# Designing a minibinder for odorant-binding protein 20

The target is odorant-binding protein 20 from Ditrysia.

Target sequence: MGQDFIEICQIFFLDQVGHINEGIFVENHNVMCYIACIYKLTQAVKNNKLNLDLLIKQIDILYPTDMKEEVKKSVYACIHVQDNYDDMCEAIFYTTKCFYEFDPTYFIFA

Starting binder sequence: MSKRSKEENSRLLKAHAELYLAVAEKFGGKKPTIEEMEETLKELLPDVDDDLIREVLREVMGV

Modelled complex:
């Protein structure tokens, strides 16, 4: 099922993106744009940035009730990381990496 | 405002379905039923036709 993202988001090296959920964030611009593409497909991006309200809506709808607040903590803690980068792919990549590092237990990436 | 094509809606539906499955696998313990997935996708993408939601879910959830 993860193969649909690979095809849609045009990644050539599967080994570079297959371990993001384990905290392996390969610092390659194509990997960064792959991550950004996934967020765009799940409608979490507005104006080339991760959008706080869209992310909160996603958590409220998709996550179990007892996990929602814990997952939101990583978003609140990390959403401003993207403001340090002009490039959308880099901005989203380092923000996502922050989500993982803040709380690996609650981190999910498609 | 641009309207999305059927193909674009299918891509959005697939992405949301795969994210839901990933969340359910990690936290939920049980695989969601197609009915649970459909209800959730209608909430996430309320402007997408219900028949398309069912079509995509049959594809994503197998066989």
């Amino acid at each position: 099922m993860g193969q649909d993202f690979i095809e849609i988001c045009q990644i050539f090296f599967l080994d570079q993106v297959g371990h993001i959920n384990e905290g392996i964030f390969v610092e390659n611009h194509n990997v960064m744009c792959y991550i950004a593409c996934i967020y765009k497909l799940t409608q979490a991006v507005k104006n080339n940035k991760l959008n706080l309200d869209l992310l909160i809506k996603q958590i409220d709808i998709l996550y179990p009730t007892d996990m929602k607040e814990e997952v939101k903590k990583s978003v609140y803690a990390c959403i401003h990381v993207q403001d340090n980068y002009d490039d959308m792919c880099e901005a989203i990549f380092y923000t996502t990496k922050c989500f993982y590092e803040f709380d690996p237990t609650y981190f999910i990436f498609a | 405002m641009s309207k999305r094509s059927k193909e674009e809606n299918s891509r959005l539906l697939k992405a949301h379905a795969e994210l839901y499955l990933a969340v359910a696998e990690k936290f939920g313990g049980k695989k969601p039923t197609i009915e649970e997935m459909e209800e959730t996708l209608k909430e996430l993408l309320p402007d997408v036709d219900d028949d398309l939601i069912r079509e995509v879910l049959r594809e994503v959830m197998g066989v």

All structures and binding effects here are inferred by computation, not observed in experiments.

## Helix 1 near the target's Tyr63 and Ile108

The starting binder serves as the current lead, and the first design mutates its Val23, in helix 1. Under Val23→His, the interface is predicted to become weaker. Valine rests against the target's Tyr63 and Ile108. Histidine keeps both and reaches Leu62, but binder Lys26 loses its hydrogen bond to the backbone of target Thr105, and binder Leu19 and Leu44 also give up contacts. A polar ring probably fits poorly among these hydrophobic side chains.

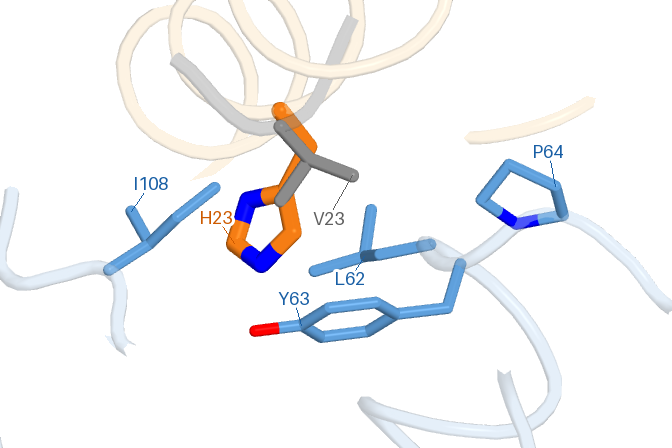
Val23→His near the target's Leu62, Tyr63 and Ile108, with the old side chain gray, the new one orange and target residues blue. Here and below, any dashes link polar atoms that lie close in one sampled model; the text follows the consensus of the predictions, so the two can differ.

The binder bearing Ala15→Thr, Lys26→Leu and Leu44→Phe is expected to engage the target far less tightly than the current lead. No reliable bound structure emerges. In the lead, Ala15 sits against the target's Phe5 and Leu41, Lys26 hydrogen-bonds to the backbone of Thr105 and Phe107, and Leu44, in helix 2, touches Ile61 and Leu62. A leucine side chain cannot supply lysine's hydrogen bonds, but no single mutation can be blamed.

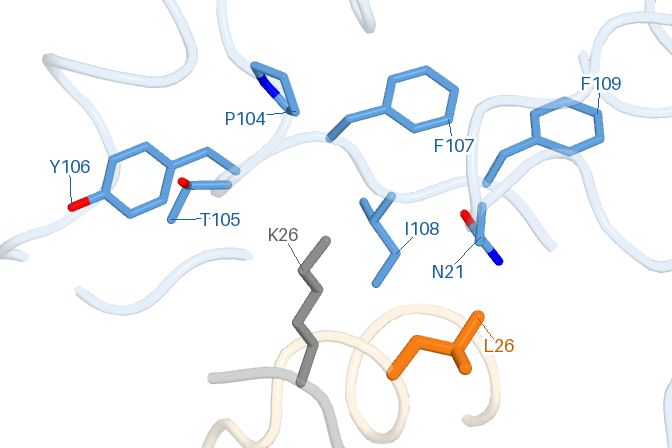
Lys26→Leu beside the target's Thr105, Phe107 and Ile108.

Upon Phe27→Met, the complex is predicted to form far less readily. The binder's phenylalanine lies among the target's Tyr63, Pro64, Met67, Tyr106 and Ile108, whereas methionine retains only Pro64 and Met67. Binder Lys26 picks up Tyr106, evidently without making up the loss. This patch seems to need a broad aromatic ring, which a slender, flexible chain cannot imitate.

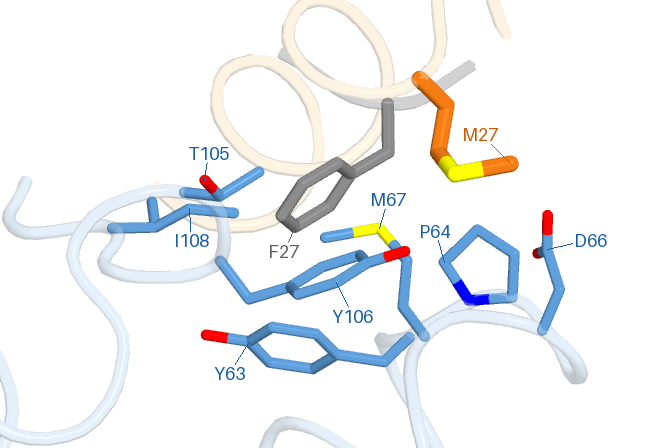
Phe27→Met among the target's Tyr63, Pro64, Met67, Tyr106 and Ile108.

## Helix 1 facing the target's Phe5 and Thr42

Swapped into the current lead, Lys14→His impairs predicted binding. The binder's lysine has no persistent partner on the target, and histidine only grazes Gly2 and Phe5. These contacts do not explain the decline, although losing a positive charge near the target's Asp4 could contribute.

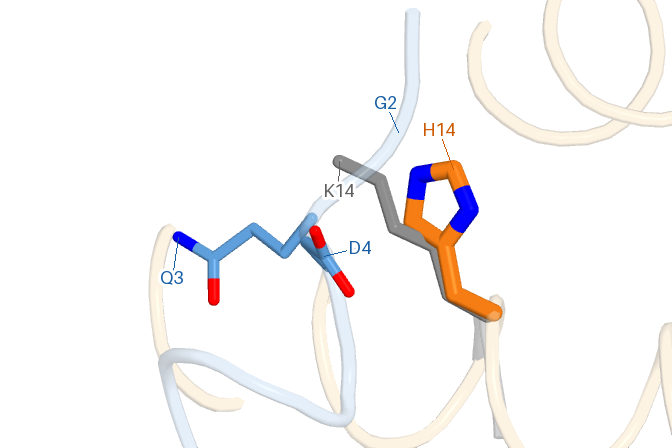
Lys14→His near the target's Gly2, Gln3 and Asp4.

In brief, the prediction for Ala15→Leu, Glu18→Ala and Leu44→Ala is much worse. The binder finds no dependable position on the target. Leucine adds bulk where Ala15 already meets the target's Phe5 and Leu41. Meanwhile, the new alanines shorten side chains that reach the target's Met1 and Phe5 (from Glu18) and Ile61 and Leu62 (from Leu44). Crowding, lost packing or both could be responsible.

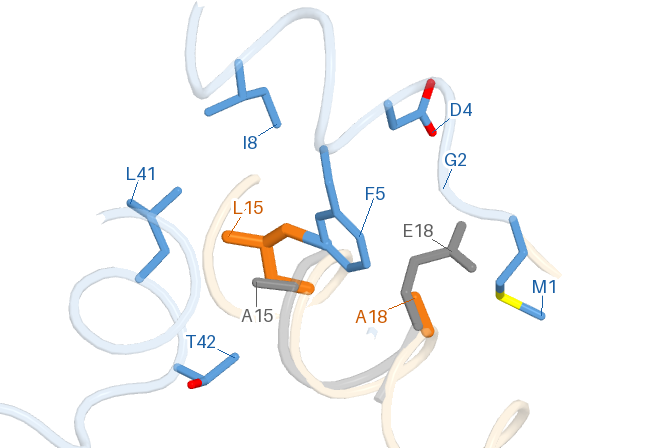
Ala15→Leu and Glu18→Ala near the target's Met1, Phe5 and Leu41.

Under Ala15→Leu, Glu18→Trp and Glu59→Phe, the modelled interface becomes far weaker. Again the bound arrangement is uncertain. Binder Glu59, in helix 3, only brushes the target's Met1 in the lead, while the other mutations put large side chains beside the target's Phe5. Every design that enlarges Ala15 has fared badly, suggesting little room there, though none changes it alone.

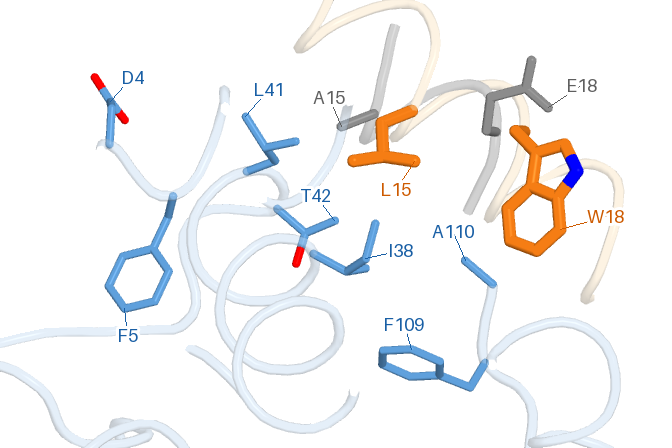
Ala15→Leu and Glu18→Trp near the target's Phe5, Leu41 and Thr42.

The binder bearing His16→Leu is predicted to hold the target far less tightly than the current lead does. Histidine lies against the target's Thr42 and Gln43 and hydrogen-bonds to the Thr42 backbone. Leucine's side chain cannot form that bond, and no convincing complex results. In this lead, the polar link may be needed to hold helix 1 in place.

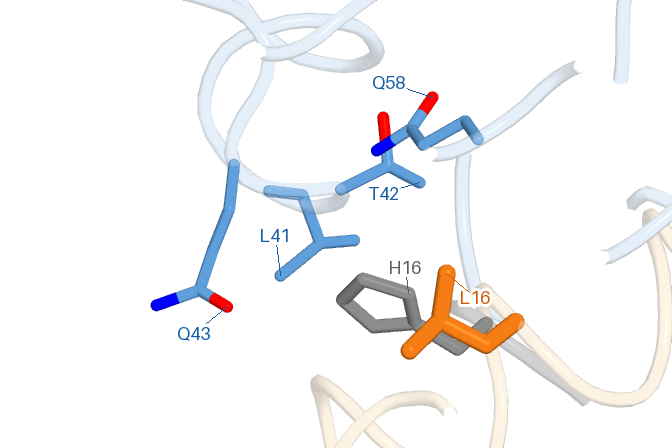
His16→Leu beside the target's Thr42 and Gln43.

Upon Lys14→Tyr, His16→Ala and Val23→Gln, the complex is expected to form far less readily. There is no trustworthy structure to inspect. Alanine removes the side chain that bonds to the target's Thr42, glutamine brings a polar group to the target's Tyr63 and Ile108, and tyrosine removes the charge at binder position 14. Each position has already proved sensitive alone, so all may contribute.

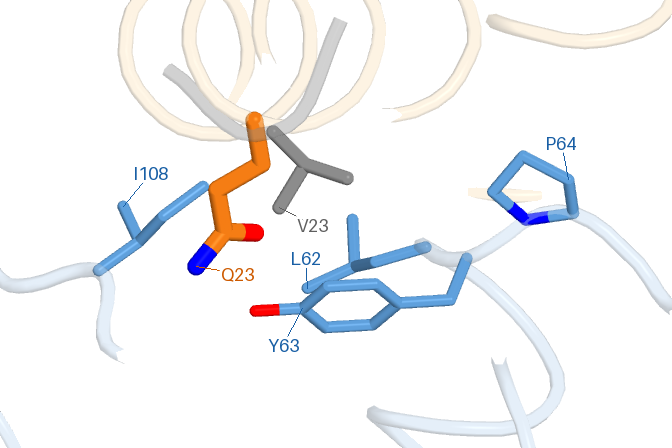
Val23→Gln near the target's Leu62, Tyr63 and Ile108.

## Helices 1 and 2 around the target's Leu62

Introduced into the current lead, Val23→Met reduces predicted binding. Methionine keeps the target's Tyr63 and gains Leu62 but lets go of Ile108. Binder Phe27 also loses target Pro64, while binder Lys26 adds a hydrogen bond to that chain's Pro104 backbone. Being hydrophobic is apparently not enough at position 23, where a compact, branched shape may fit better.

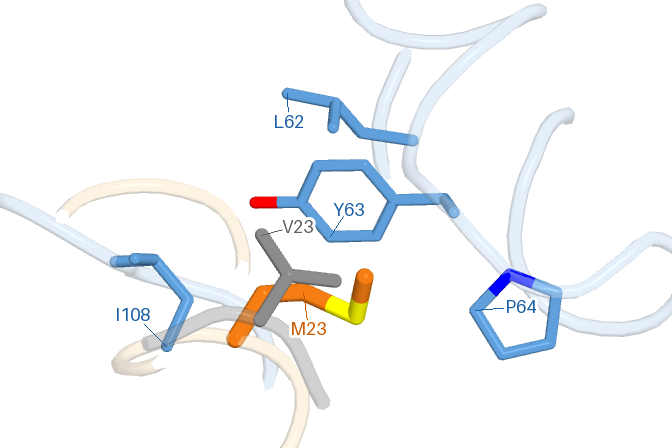
Val23→Met near the target's Leu62, Tyr63, Pro64 and Ile108.

In a word, the prediction for Leu44→Phe is better. The ring keeps leucine's contacts with the target's Ile61 and Leu62 and extends to Gln58, plausibly covering this helical surface more fully. Binder Val23 now reaches target Leu62, and binder His16 trades its hydrogen bond to the target's Thr42 backbone for one to Gln43. This design becomes the current lead. The same mutation appeared earlier with Ala15→Thr and Lys26→Leu, showing how a poor combination can hide a useful change.

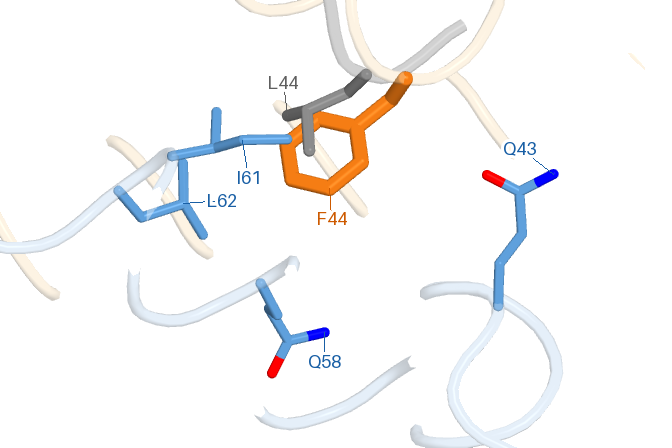
Leu44→Phe beside the target's Gln58, Ile61 and Leu62.

Under Phe27→Leu, Glu43→His and Leu45→Asn, the interface is predicted to weaken greatly. The binder has no well-defined placement. In the lead, its Glu43 lies against the target's Ile61, and its loop residue Leu45 skims the target's Gln43. Losing the Phe27 ring is a likely cause, given the methionine result, but this design does not isolate it.

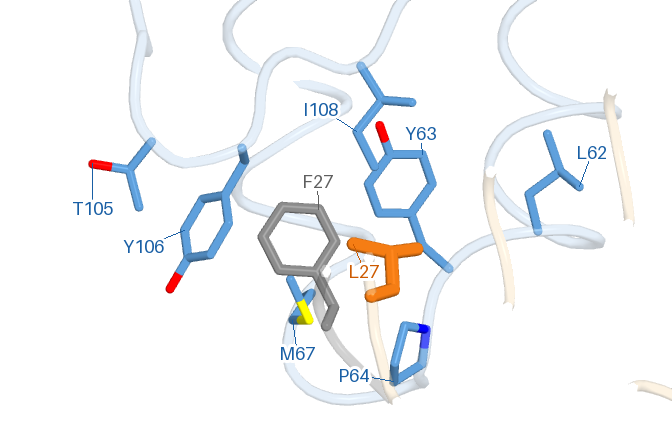
Phe27→Leu among the target's Tyr63, Pro64, Met67, Tyr106 and Ile108.

The binder bearing Tyr20→Asp, Glu43→Lys and Leu45→Ser is expected to engage the target far less tightly than the current lead. Yet the partners are unchanged: position 20 meets the target's Leu62, position 43 meets Ile61, and position 45 grazes Gln43. The contacts therefore leave the drop unexplained. One possibility is the cost of putting a small, charged aspartate against a leucine that an aromatic ring covered.

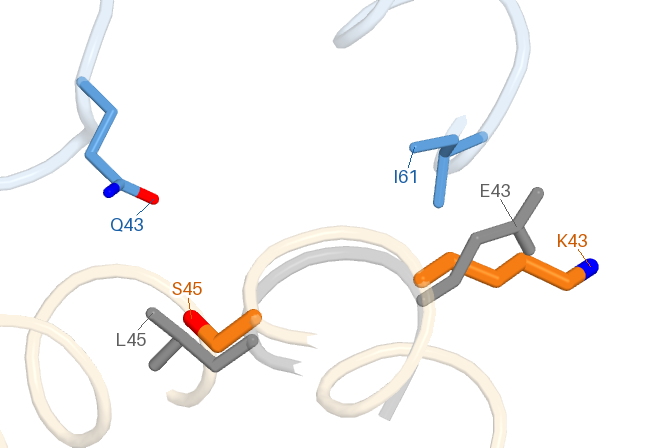
Glu43→Lys and Leu45→Ser near the target's Ile61 and Gln43.

Upon Arg4→Glu, Phe27→Asn and Leu45→Glu, the modelled complex forms far less readily. Binder loop position 4 loses its faint contact with the target's Gln43, while the new Glu45 hydrogen-bonds to that residue. Binder His16 switches its bond back to the target's Thr42 backbone, and Val23 loses target Leu62. Like methionine, Asn27 keeps only the target's Pro64 and Met67, so the missing ring is again a suspect.

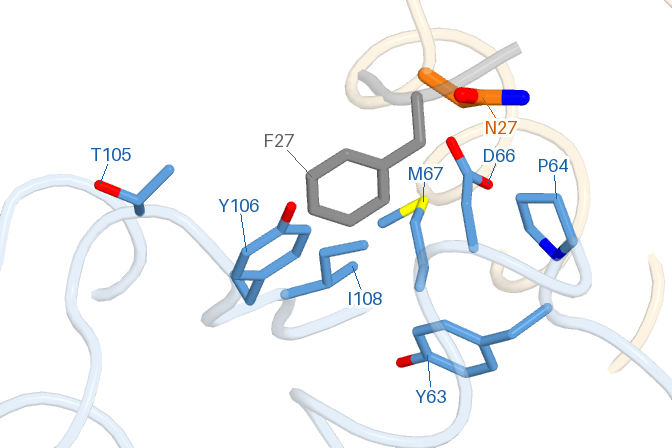
Phe27→Asn among the target's Tyr63, Pro64, Met67, Tyr106 and Ile108.

## Along helix 1, from the target's Asp4 to Ile108

Swapped into the current lead, Arg11→Met, Val23→Ile and Glu43→Lys together boost predicted binding. In helix 1, Arg11 only brushes the target's Leu41, whereas methionine makes a hydrophobic contact with Ile8. Ile23 keeps valine's branched shape and its target partners Leu62, Tyr63 and Ile108, and Lys43 still meets the target's Ile61.

Unmutated binder residues gain contacts too. Lys14 forms a salt bridge with the target's Asp4 and leans on Phe5, and His16 now hydrogen-bonds to both the target's Thr42 backbone and Gln43. The credit cannot be divided, and all three mutations join Phe44 in the new lead.

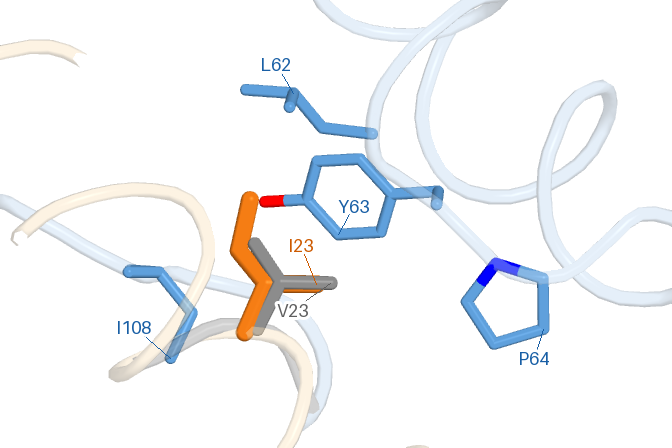
Val23→Ile near the target's Leu62, Tyr63 and Ile108.

Summed up in a word, the predicted effect of Leu12→Glu, His16→Leu and Gly29→Lys is neutral. Leu16 still touches the target's Thr42 but loses histidine's hydrogen bonds. Glu12, in helix 1, keeps the contact with target Leu41 and bonds to Gln43, as does the backbone of binder Phe44. Loop position 29 has no lasting target contact either way. The new bonds may stand in for those of His16, which would explain why leucine is tolerated here. The lead stays unchanged.

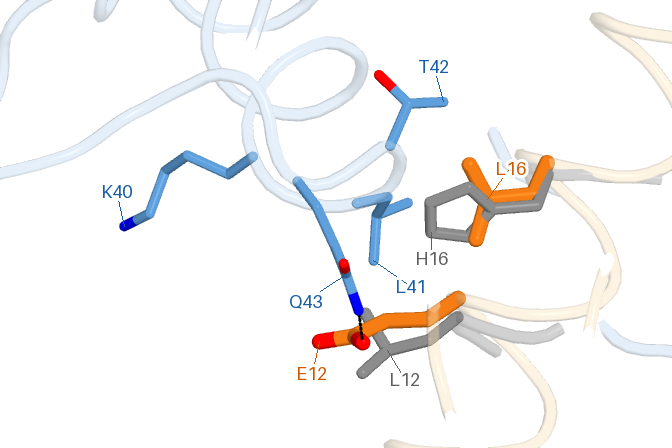
His16→Leu and Leu12→Glu near the target's Leu41, Thr42 and Gln43.

Under Ile23→His, the interface is predicted to become weaker. Histidine touches the same target residues as isoleucine: Leu62, Tyr63 and Ile108. Farther along the helix, binder Met11 gains target Leu41, but Lys14 loses target Asp4 and Phe5, and Leu19 loses target Gln58. As before, a polar ring here seems to disturb how the helix sits.

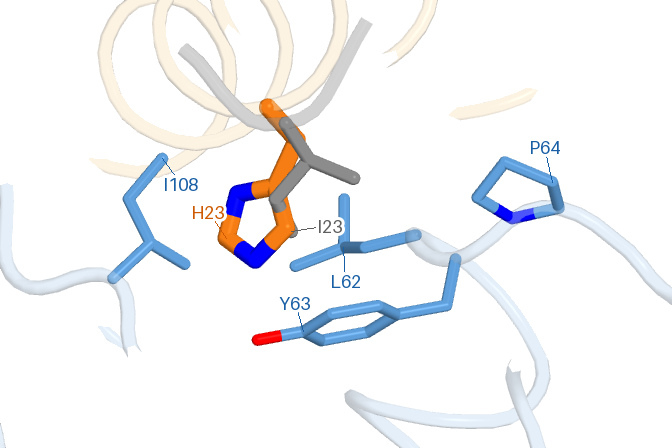
Ile23→His near the target's Leu62, Tyr63 and Ile108.

The binder bearing Leu12→Glu alone is expected to engage the target less tightly than the current lead. Glutamate leaves leucine's partner, the target's Leu41, and rests against Gln43 without a hydrogen bond. Binder His16 loses its hold on target Gln43, and Leu19 loses target Thr42. With histidine present, Glu12 may compete for Gln43 instead of replacing a missing bond.

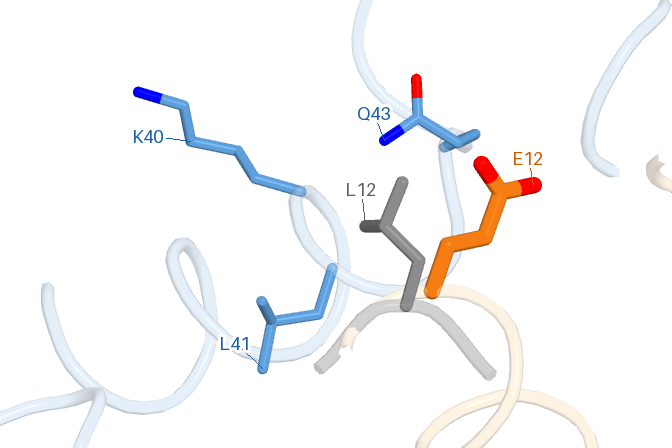
Leu12→Glu near the target's Lys40, Leu41 and Gln43.

Upon His16→Leu, Glu18→Asn and Met61→Arg, the complex is predicted to form far less readily. Leu16 keeps only its contact with the target's Thr42, and no replacement hydrogen bonds appear. Asn18 still meets the target's Phe5, although binder Lys14 no longer does. Position 61, in the binder's helix 3, has no stable target contact before or after. The uncompensated loss of histidine is a plausible cause, though the other mutations may contribute.

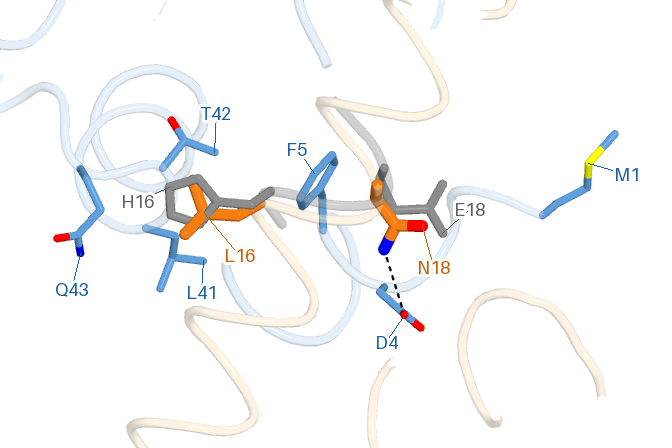
His16→Leu and Glu18→Asn near the target's Phe5, Thr42 and Gln43.

## The whole interface

The best design overall carries Arg11→Met, Val23→Ile, Glu43→Lys and Leu44→Phe. It is predicted to bind far better than the starting binder, with a confidently modelled interface.

Final binder sequence: MSKRSKEENSMLLKAHAELYLAIAEKFGGKKPTIEEMEETLKKFLPDVDDDLIREVLREVMGV

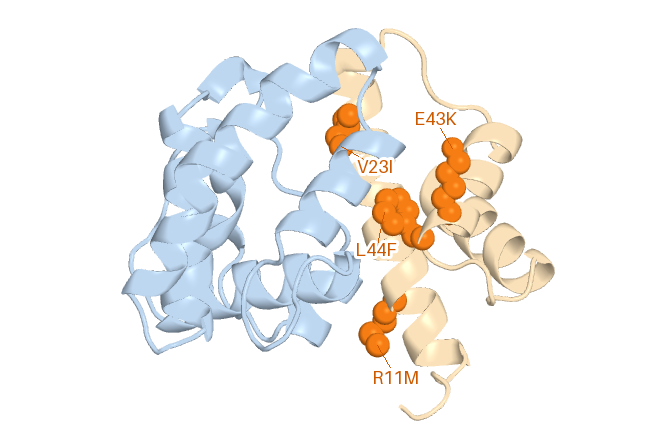
The final complex, with the target pale blue, the binder pale orange and the side chains that differ from the start as orange spheres.

Against this target, the predictions favor hydrophobic packing along helix 1, supported by helix 2 and a few polar links. The clearest preferences are for aromatic rings: binder Phe27 in the patch around the target's Tyr63 and Tyr106, and Phe44 over the target's Gln58, Ile61 and Leu62. Between them, binder position 23 suits a branched hydrophobic residue such as valine or isoleucine, with Leu19 and Tyr20 also covering the target's Leu62.

Toward the start of helix 1, the favored design places Met11 on the target's Ile8, Leu12 on Leu41 and a small Ala15 against Phe5 and Leu41. Its polar links run from binder Lys14 to target Asp4, from His16 to target Thr42 and Gln43, and from Lys26 to the backbone of target Thr105 and Phe107. The roles of Met11, Ala15 and Lys26 are less certain, since none is changed alone.

The predictions argue against removing the ring at binder position 27, placing histidine or methionine at 23, introducing glutamate at 12 on its own, or dropping His16's hydrogen bonds without replacements. Extra bulk at 15 and aspartate at 20 also look risky, though that evidence comes only from combined mutations.